Editing a minibinder against damage-inducible protein DinB

The target is damage-inducible protein DinB from Pseudomonadota.

Target sequence: MQALLPTLFQAKAWANQQLFALLEQQLQALAADTQTAAVRMLNHVWLVEQIFQANLQQQPHGFEALNTPDTPTLAALQARQQASDAWYQQYLRSMDASQLGEAVDFRFVDGKPGRMQRCEMLLHLITHGSYHRGMVGRMLAEAGIRPPKDSLTIFLHQTA

Starting binder sequence: SDEKVKIVVEPIRDSKGRIAQLIVVIDNILLTTRVLPDGRLTPISAFRIDERQLSELLSGFPDSLKVSEEVRRRILELARKLLN

The two are predicted to dock like this:
């Protein structure tokens, strides 16, 4: 029986691949301010993944804001997002149901305490990523560019 | 030789300009490290990139470190241990 979290992270990696492949071809067709906004929004998604990666491992991460001061190139962001997606897929392969149900104490970037089960932390990354990819998809649509495929139902039926 | 060689890097800075992560490109591997408060690096992951992606990263990365050939070999060994 396939566990839902591993499937969701495979779908997230697939959705990221679709979006970055489209942006490779189409980002420069957007207005300059929109190019920066799209890249910074996806950098925000990546950074939140790094913060939670460190929190899941009970390691320091050093980030005090929800984006970096610098805007990466699209190529650099694509590469670091691929590395993050691979890390999370491997992390889930290393976990059993008991470990996923364990609570983790951590701190939000504003210093307030947080406590979540590992599975809840992982689900947050799925919903958070989907939200921001949807916002980038809207930026593309407003510029006359069809957004990429991103639905779980499409992902689940492509192997059939 | 003991001459220094360049390794392409991307420092990832926090809001105060301190380096929180250091991304290292060595051969066709992207190595991600976390920078601890004491300045030590903790490896996070390694990811193999293809030739086209490597070329784009090398042309776009803003920085490099000069290290000995021995240090370069040790970084590459670590990166290969972390590959899936």
């Amino acid at each position: 029986m396939q566990a839902l979290l591993p499937t969701l992270f495979q779908a997230k990696a697939w959705a990221n691949q679709q979006l970055f492949a489209l942006l490779e071809q189409q980002l420069q067709a957007l207005a300059a301010d929109t190019q920066t906004a799209a890249v910074r929004m996806l950098n925000h998604v990546w950074l939140v993944e790094q913060i939670f990666q460190a929190n899941l491992q009970q390691q320091p991460h050093g980030f005090e804001a929800l984006n970096t001061p610098d805007t990466p190139t699209l190529a650099a962001l694509q590469a670091r997002q691929q590395a993050s997606d691979a890390w999370y897929q491997q992390y889930l392969r290393s976990m059993d149901a008991s470990q996923l149900g364990e609570a983790v104490d951590f701190r939000f970037v504003d210093g307030k305490p947080g406590r979540m089960q590992r599975c809840e932390m992982l689900l947050h990354l799925i919903t958070h990523g989907s939200y921001h990819r949807g916002m980038v998809g809207r930026m593309l649509a407003e510029a006359g560019i069809r957004p990429p495929k991103d639905s779980l139902t499409i992902f689940l039926h492509q192997t059939a | 030789s003991d001459e220094k060689v360049k390794i392409v890097v991307e420092p990832i800075r926090d809001s105060k300009g301190r380096i929180a992560q250091l991304i290292v490109v060595i051969d066709n591997i992207l190595l991600t490290t976390r920078v601890l408060p004491d300045g030590r690096l903790t490896p996070i992951s390694a990811f193999r990139i293809d030739e086209r992606q490597l070329s784009e990263l090398l042309s776009g990365f803003p920085d490099s470190l000069k290290v000995s050939e021995e240090v370069r070999r040790r970084i590459l060994e670590l990166a290969r241990k972390l590959l899936n």

All structures and binding effects described here are computed predictions, not measurements.

The first candidate, D14->P in a binder loop, is predicted to weaken binding greatly. D14 sits near the like charge of target E64, but with proline the binder can no longer be placed reliably. Proline may restrict the backbone in a way this loop cannot accept. The starting design remains the running best, which changes only when a candidate outperforms it.

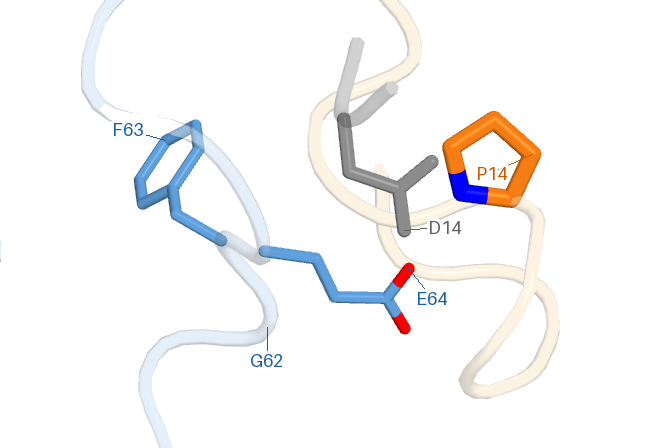
D14->P overlaid on the earlier pose near target G62, F63 and E64, with the old side chain gray, the new one orange and target residues blue. Here and below, any dashes link polar atoms that lie close in one sampled model; some don't hold up in repeat predictions, and the text doesn't count them.

With F47->Q, in the binder's fourth strand, predicted affinity decreases sharply. The phenylalanine lies against Q82, A83 and A86 on a target helix, which glutamine only grazes, and binder R34 also loses its hydrogen bond to the backbone of target P60. This alanine-rich patch probably needs a nonpolar partner.

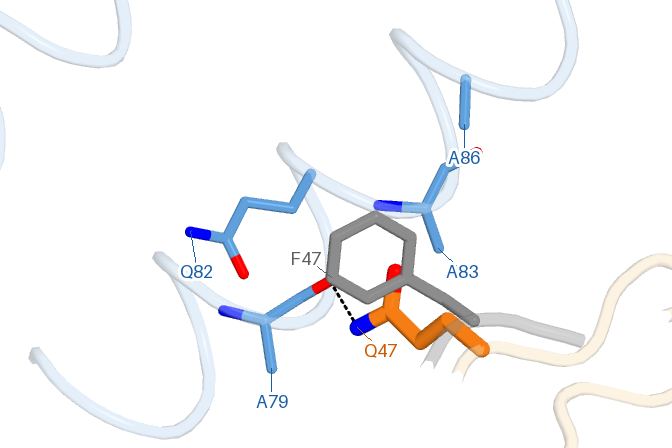
F47->Q beside target A79, Q82, A83 and A86.

The loop edits K16->E/F61->Y underperform badly in silico. Binder K16 forms a salt bridge with target E64 and binder F61 rests on target A76, whereas the candidate has no dependable pose. Charge repulsion or a poorly accommodated hydroxyl could be responsible, and the pair does not separate them.

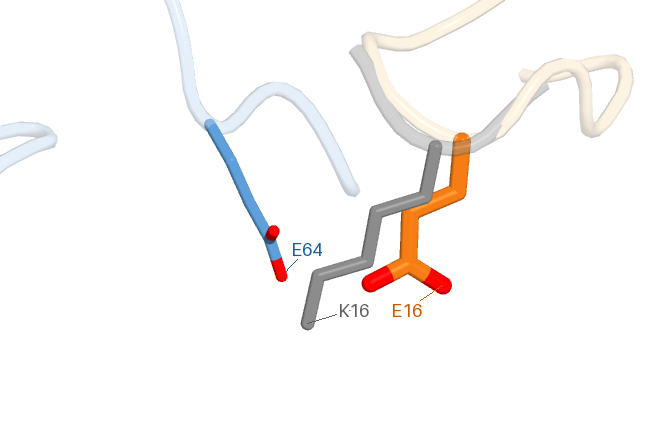
K16->E next to target E64.

Q21->M, in the second strand, leaves predicted affinity about the same. Methionine keeps the contacts with target W46 and F63 and replaces the hydrogen bond to target Q50 with packing, apparently an even trade. The binder keeps Q21.

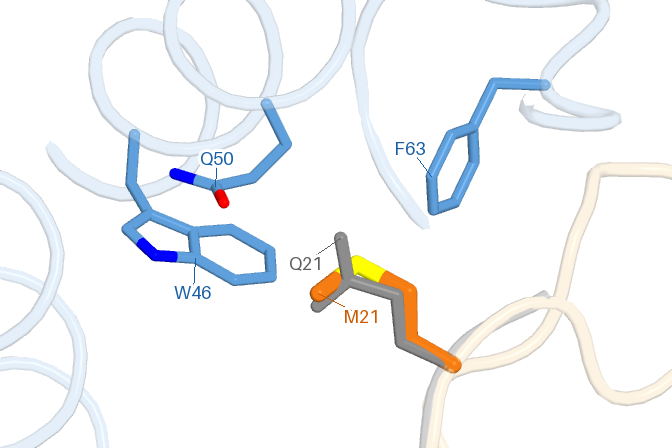
Q21->M among target W46, Q50 and F63.

F47->I is predicted to strengthen binding and becomes the running best. Isoleucine still covers target Q82 and A83 but gives up A86, so the contacts alone do not explain the gain. A nonpolar, beta-branched side chain may suit the strand and fit the helix surface better than a ring.

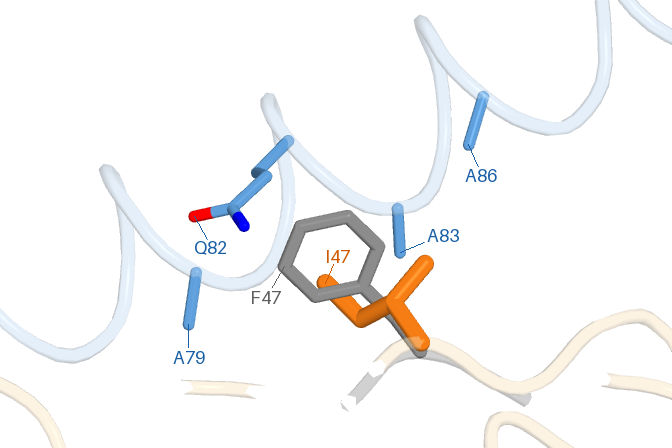
F47->I facing target A79, Q82, A83 and A86.

Predicted affinity increases with D14->N/A20->V, and both edits are carried forward. In the loop, asparagine removes the negative charge near target E64, stays against F63 and hydrogen bonds to the G62 backbone. On the second strand, valine reaches target G62 as well as the F63 that alanine touched. Either edit could supply the gain, which comes despite binder S15 losing its hydrogen bond to target E64.

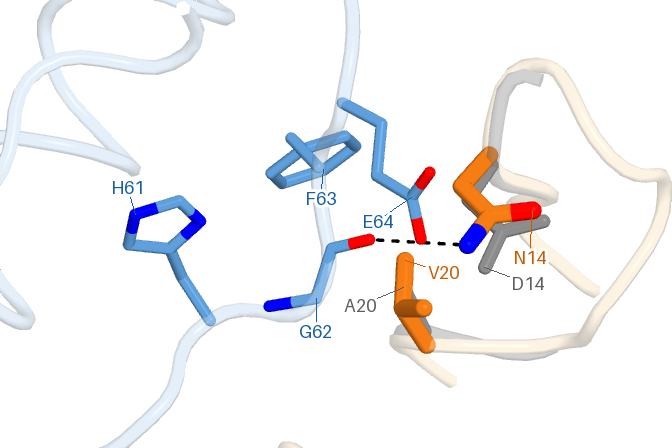
D14->N/A20->V along target H61, G62, F63 and E64.

L30->A/R34->Q, both in the third strand, underperforms the running best in silico. Alanine loses leucine's faint contact with target A79 and A83. Glutamine keeps the hydrogen bond to the target P60 backbone, but not arginine's contacts with A54 and Q57. Binder I23 and L36 also come away from target R80 and P60, so the cost may be spread across the sheet.

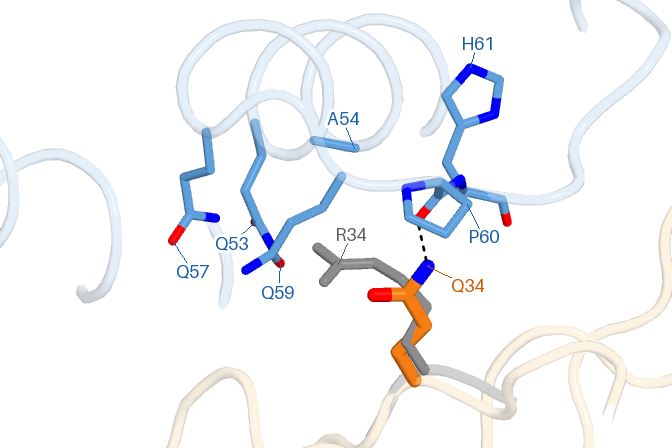
R34->Q near target A54, Q57, Q59 and P60.

For R13->P/I47->F, predicted affinity decreases steeply. Proline in the first strand settles against target P69, which arginine only brushed, and phenylalanine touches target Q82 and A83 as isoleucine did. The reversion undoes an earlier gain, and proline, lacking a backbone NH, may also disturb the strand.

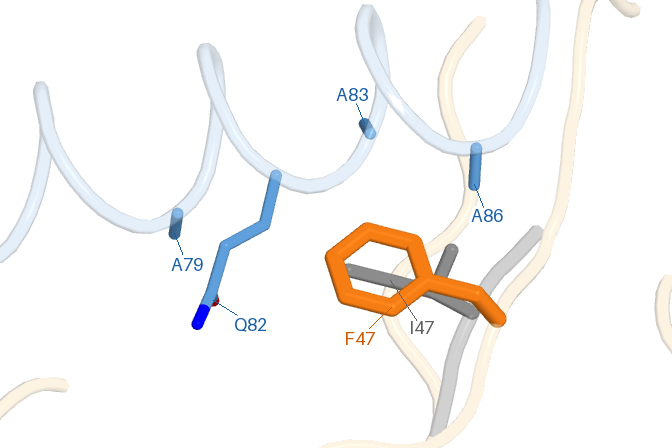
I47->F beside target A79, Q82, A83 and A86.

E10->D/I12->V performs on a par with the running best in silico and is not kept. Both first-strand side chains get shorter but retain their partners: aspartate pairs with target R80, and valine sits against target W46 and F63. Binder L57 loses contact with target A76 at no evident cost.

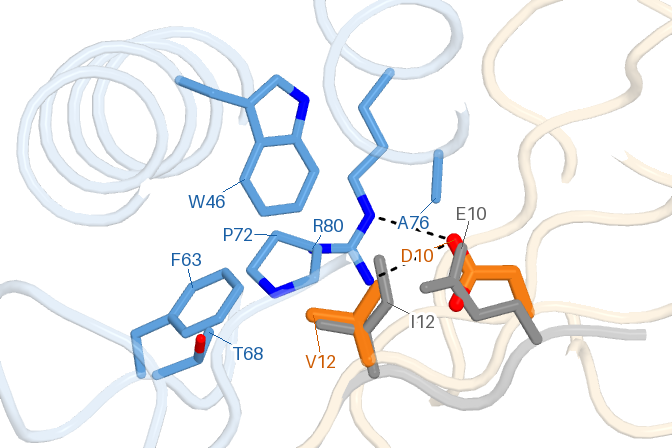
E10->D/I12->V with target W46, F63 and R80.

The fourth-strand pair S45->T/I47->R is predicted to weaken binding. Threonine lies on target W87 just as serine does. Arginine adds a hydrogen bond to target Q82 but leaves A83. Losing that nonpolar contact is a plausible cause, although neither edit is tested alone.

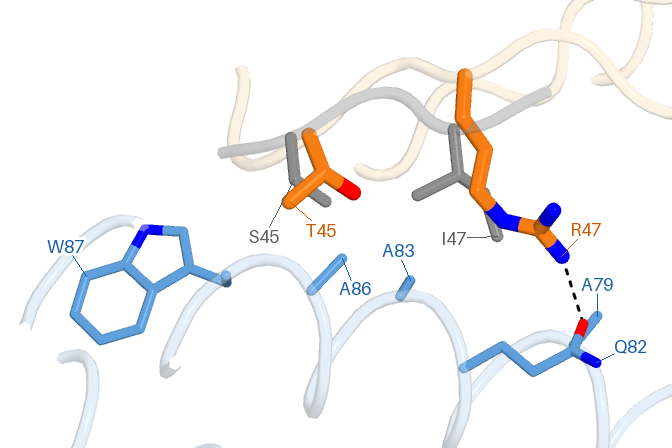
S45->T/I47->R facing target Q82, A83 and W87.

E10->D alone makes little difference to predicted affinity, and the binder keeps E10. Either acid forms the salt bridge with target R80, suggesting that the exact length is unimportant.

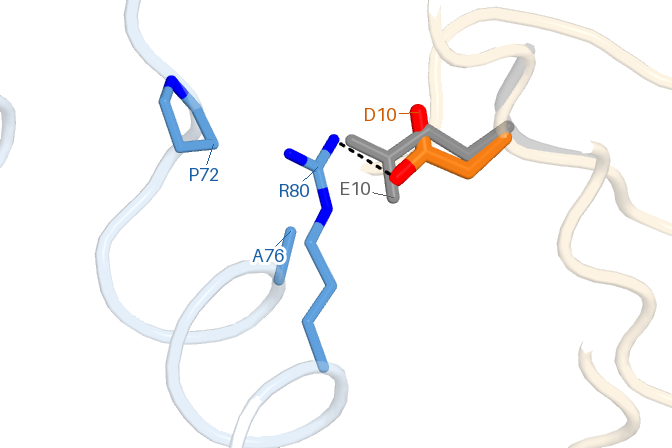
E10->D near target P72, A76 and R80.

I12->V/G60->V outperforms in silico and becomes the running best. Binder V12 preserves the contacts with target W46 and F63, while V60, in the first helix, rests on target T73, which glycine scarcely reached. Binder R34 lets go of target A54 and Q57, and binder L57 of target A76. Since I12->V was part of a neutral pair earlier, the added packing at binder position 60 is the likelier source, though it is not isolated.

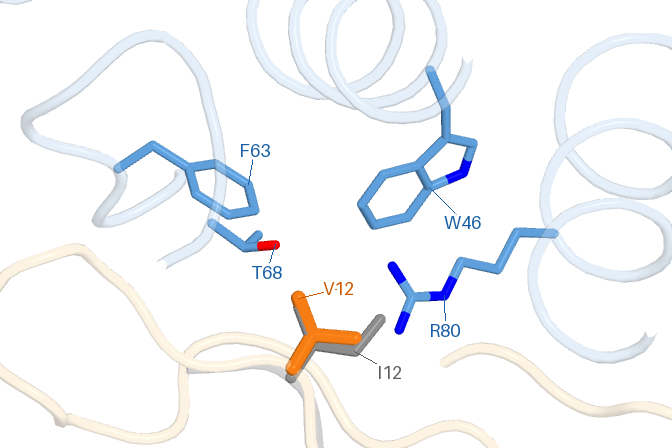
I12->V among target W46, F63, T68 and R80.

Predicted affinity holds steady with K16->N, which is not adopted. The loop's salt bridge to target E64 becomes a hydrogen bond, and binder N14 loses its packing against target F63. A neutral polar partner seems sufficient for E64.

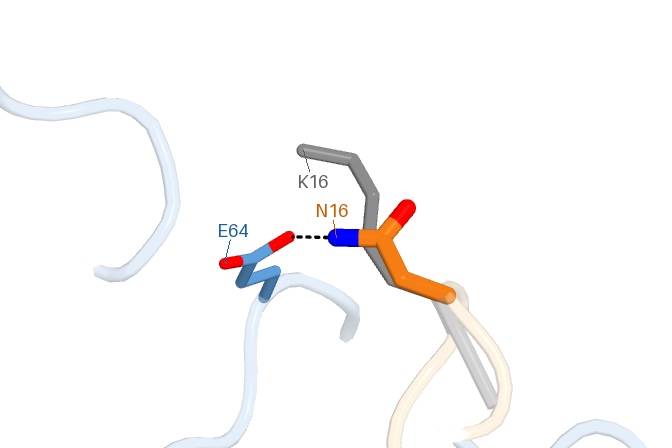
K16->N next to target E64.

With L36->W/V60->L, predicted affinity decreases. The larger side chains, in the third strand and first helix, keep the same target partners, P60 and T73, while binder L57 loses target A79. Extra bulk at either site may shift the binder's helix away from the target.

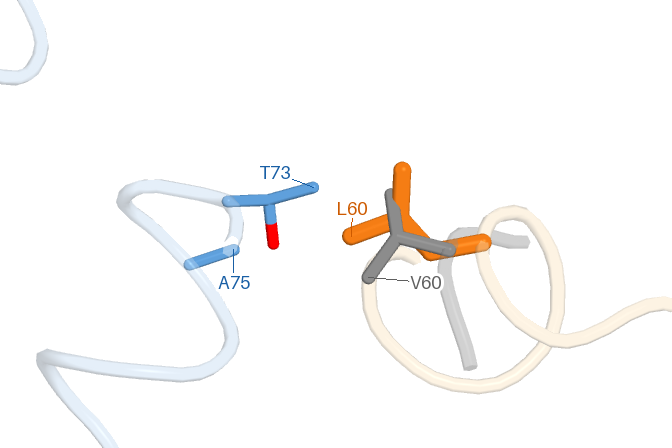
V60->L beside target T73 and A75.

I47->V is predicted to weaken binding. Valine still touches target A83 but no longer lies against Q82. It is beta-branched like isoleucine, so the missing methyl group seems to matter for spanning the patch.

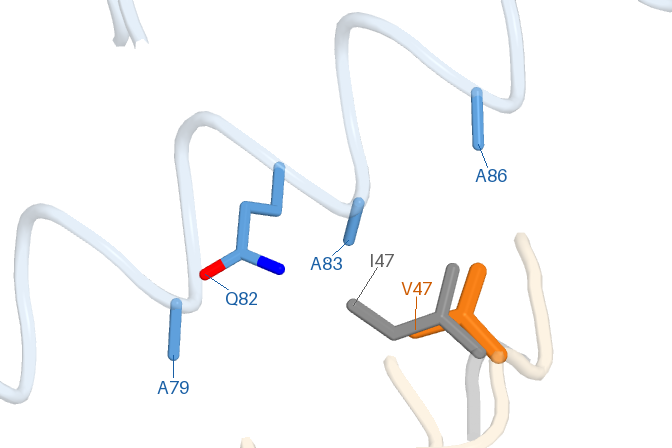
I47->V facing target A79, Q82, A83 and A86.

E10->D/L76->R underperforms in silico. The salt bridge to target R80 persists, and binder position 76, in the second helix, has no lasting target contact before or after. Elsewhere, binder S15 and R34 regain earlier contacts while R34 loses its bond to target P60, which offers no clear explanation. The earlier neutrality of E10->D points tentatively to L76->R, perhaps through an effect on the binder's own fold.

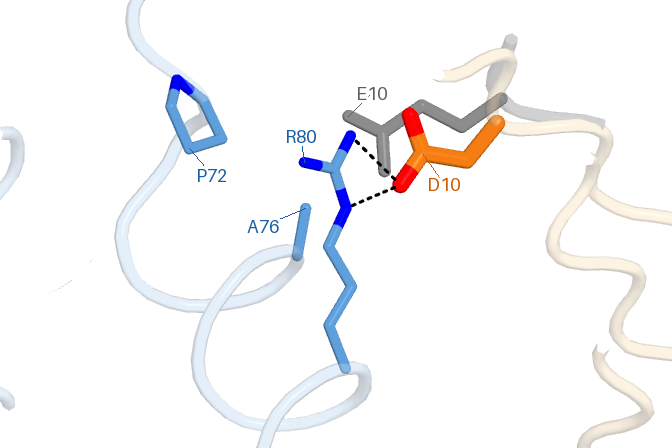
E10->D with target P72, A76 and R80.

K16->R/R34->M leaves predicted binding essentially unchanged and is set aside. Arginine maintains the salt bridge to target E64. Methionine exchanges the contact with target Q59 and the backbone hydrogen bond to P60 for packing against P60, so that bond appears replaceable.

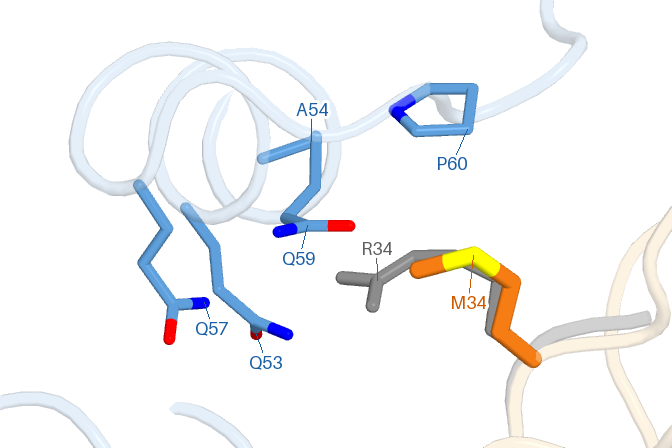
R34->M near target A54, Q57, Q59 and P60.

Q21->R roughly matches the running best in silico and is not kept. Glutamine touches target W46 and hydrogen bonds to Q50, whereas arginine touches F63 and bonds to the H61 backbone. As with methionine, a different set of contacts seems to serve about equally well.

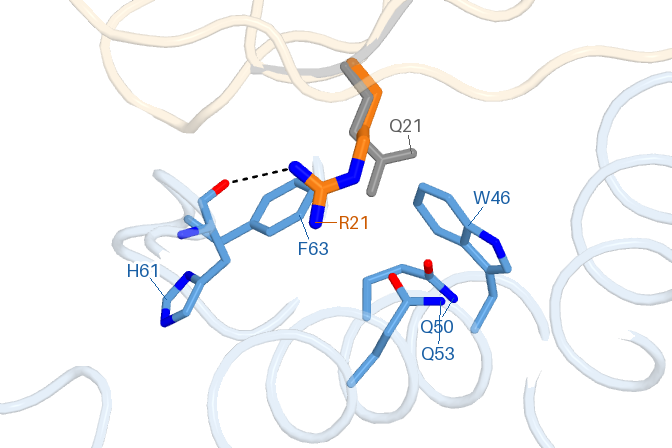
Q21->R among target W46, Q50, H61 and F63.

The best design overall carries I12->V/D14->N/A20->V/F47->I/G60->V. It far outperforms the starting design in silico, and its interface is modelled with confidence.

Final binder sequence: SDEKVKIVVEPVRNSKGRIVQLIVVIDNILLTTRVLPDGRLTPISAIRIDERQLSELLSVFPDSLKVSEEVRRRILELARKLLN

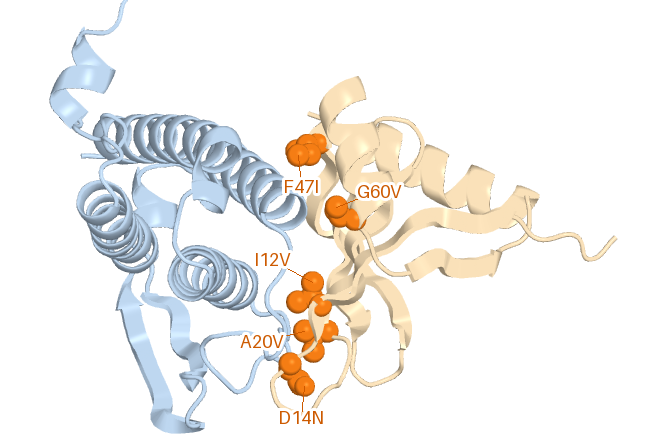
The whole final complex, with the target pale blue, the binder pale orange and side chains that differ from the start as orange spheres.

Against this target, the predictions favor modest nonpolar side chains matched closely to the surface. The clearest case is binder position 47, over target Q82 and A83, where isoleucine does better than phenylalanine, valine or glutamine. Binder V12 and V20 cover the target's W46, G62 and F63 patch, and binder L57, V60 and F61 lie along target T73, A75, A76 and A79. Binder I23, L36 and S45 add packing against target R80, P60 and W87.

The polar contacts allow more choice. The predictions accept either acid at binder position 10 opposite target R80, and lysine, arginine or asparagine at 16 opposite target E64. Binder position 21 takes glutamine, methionine or arginine, and 34 takes arginine or methionine. Neutral asparagine at 14 is favored together with valine at 20.

The predictions argue against proline at binder position 14 and a polar side chain at 47. With less certainty, because the edits came in pairs, they also discourage proline at 13, an acid at 16, tyrosine at 61, shorter side chains at 30 and 34, extra bulk at 36 and 60, and a charge in place of binder L76.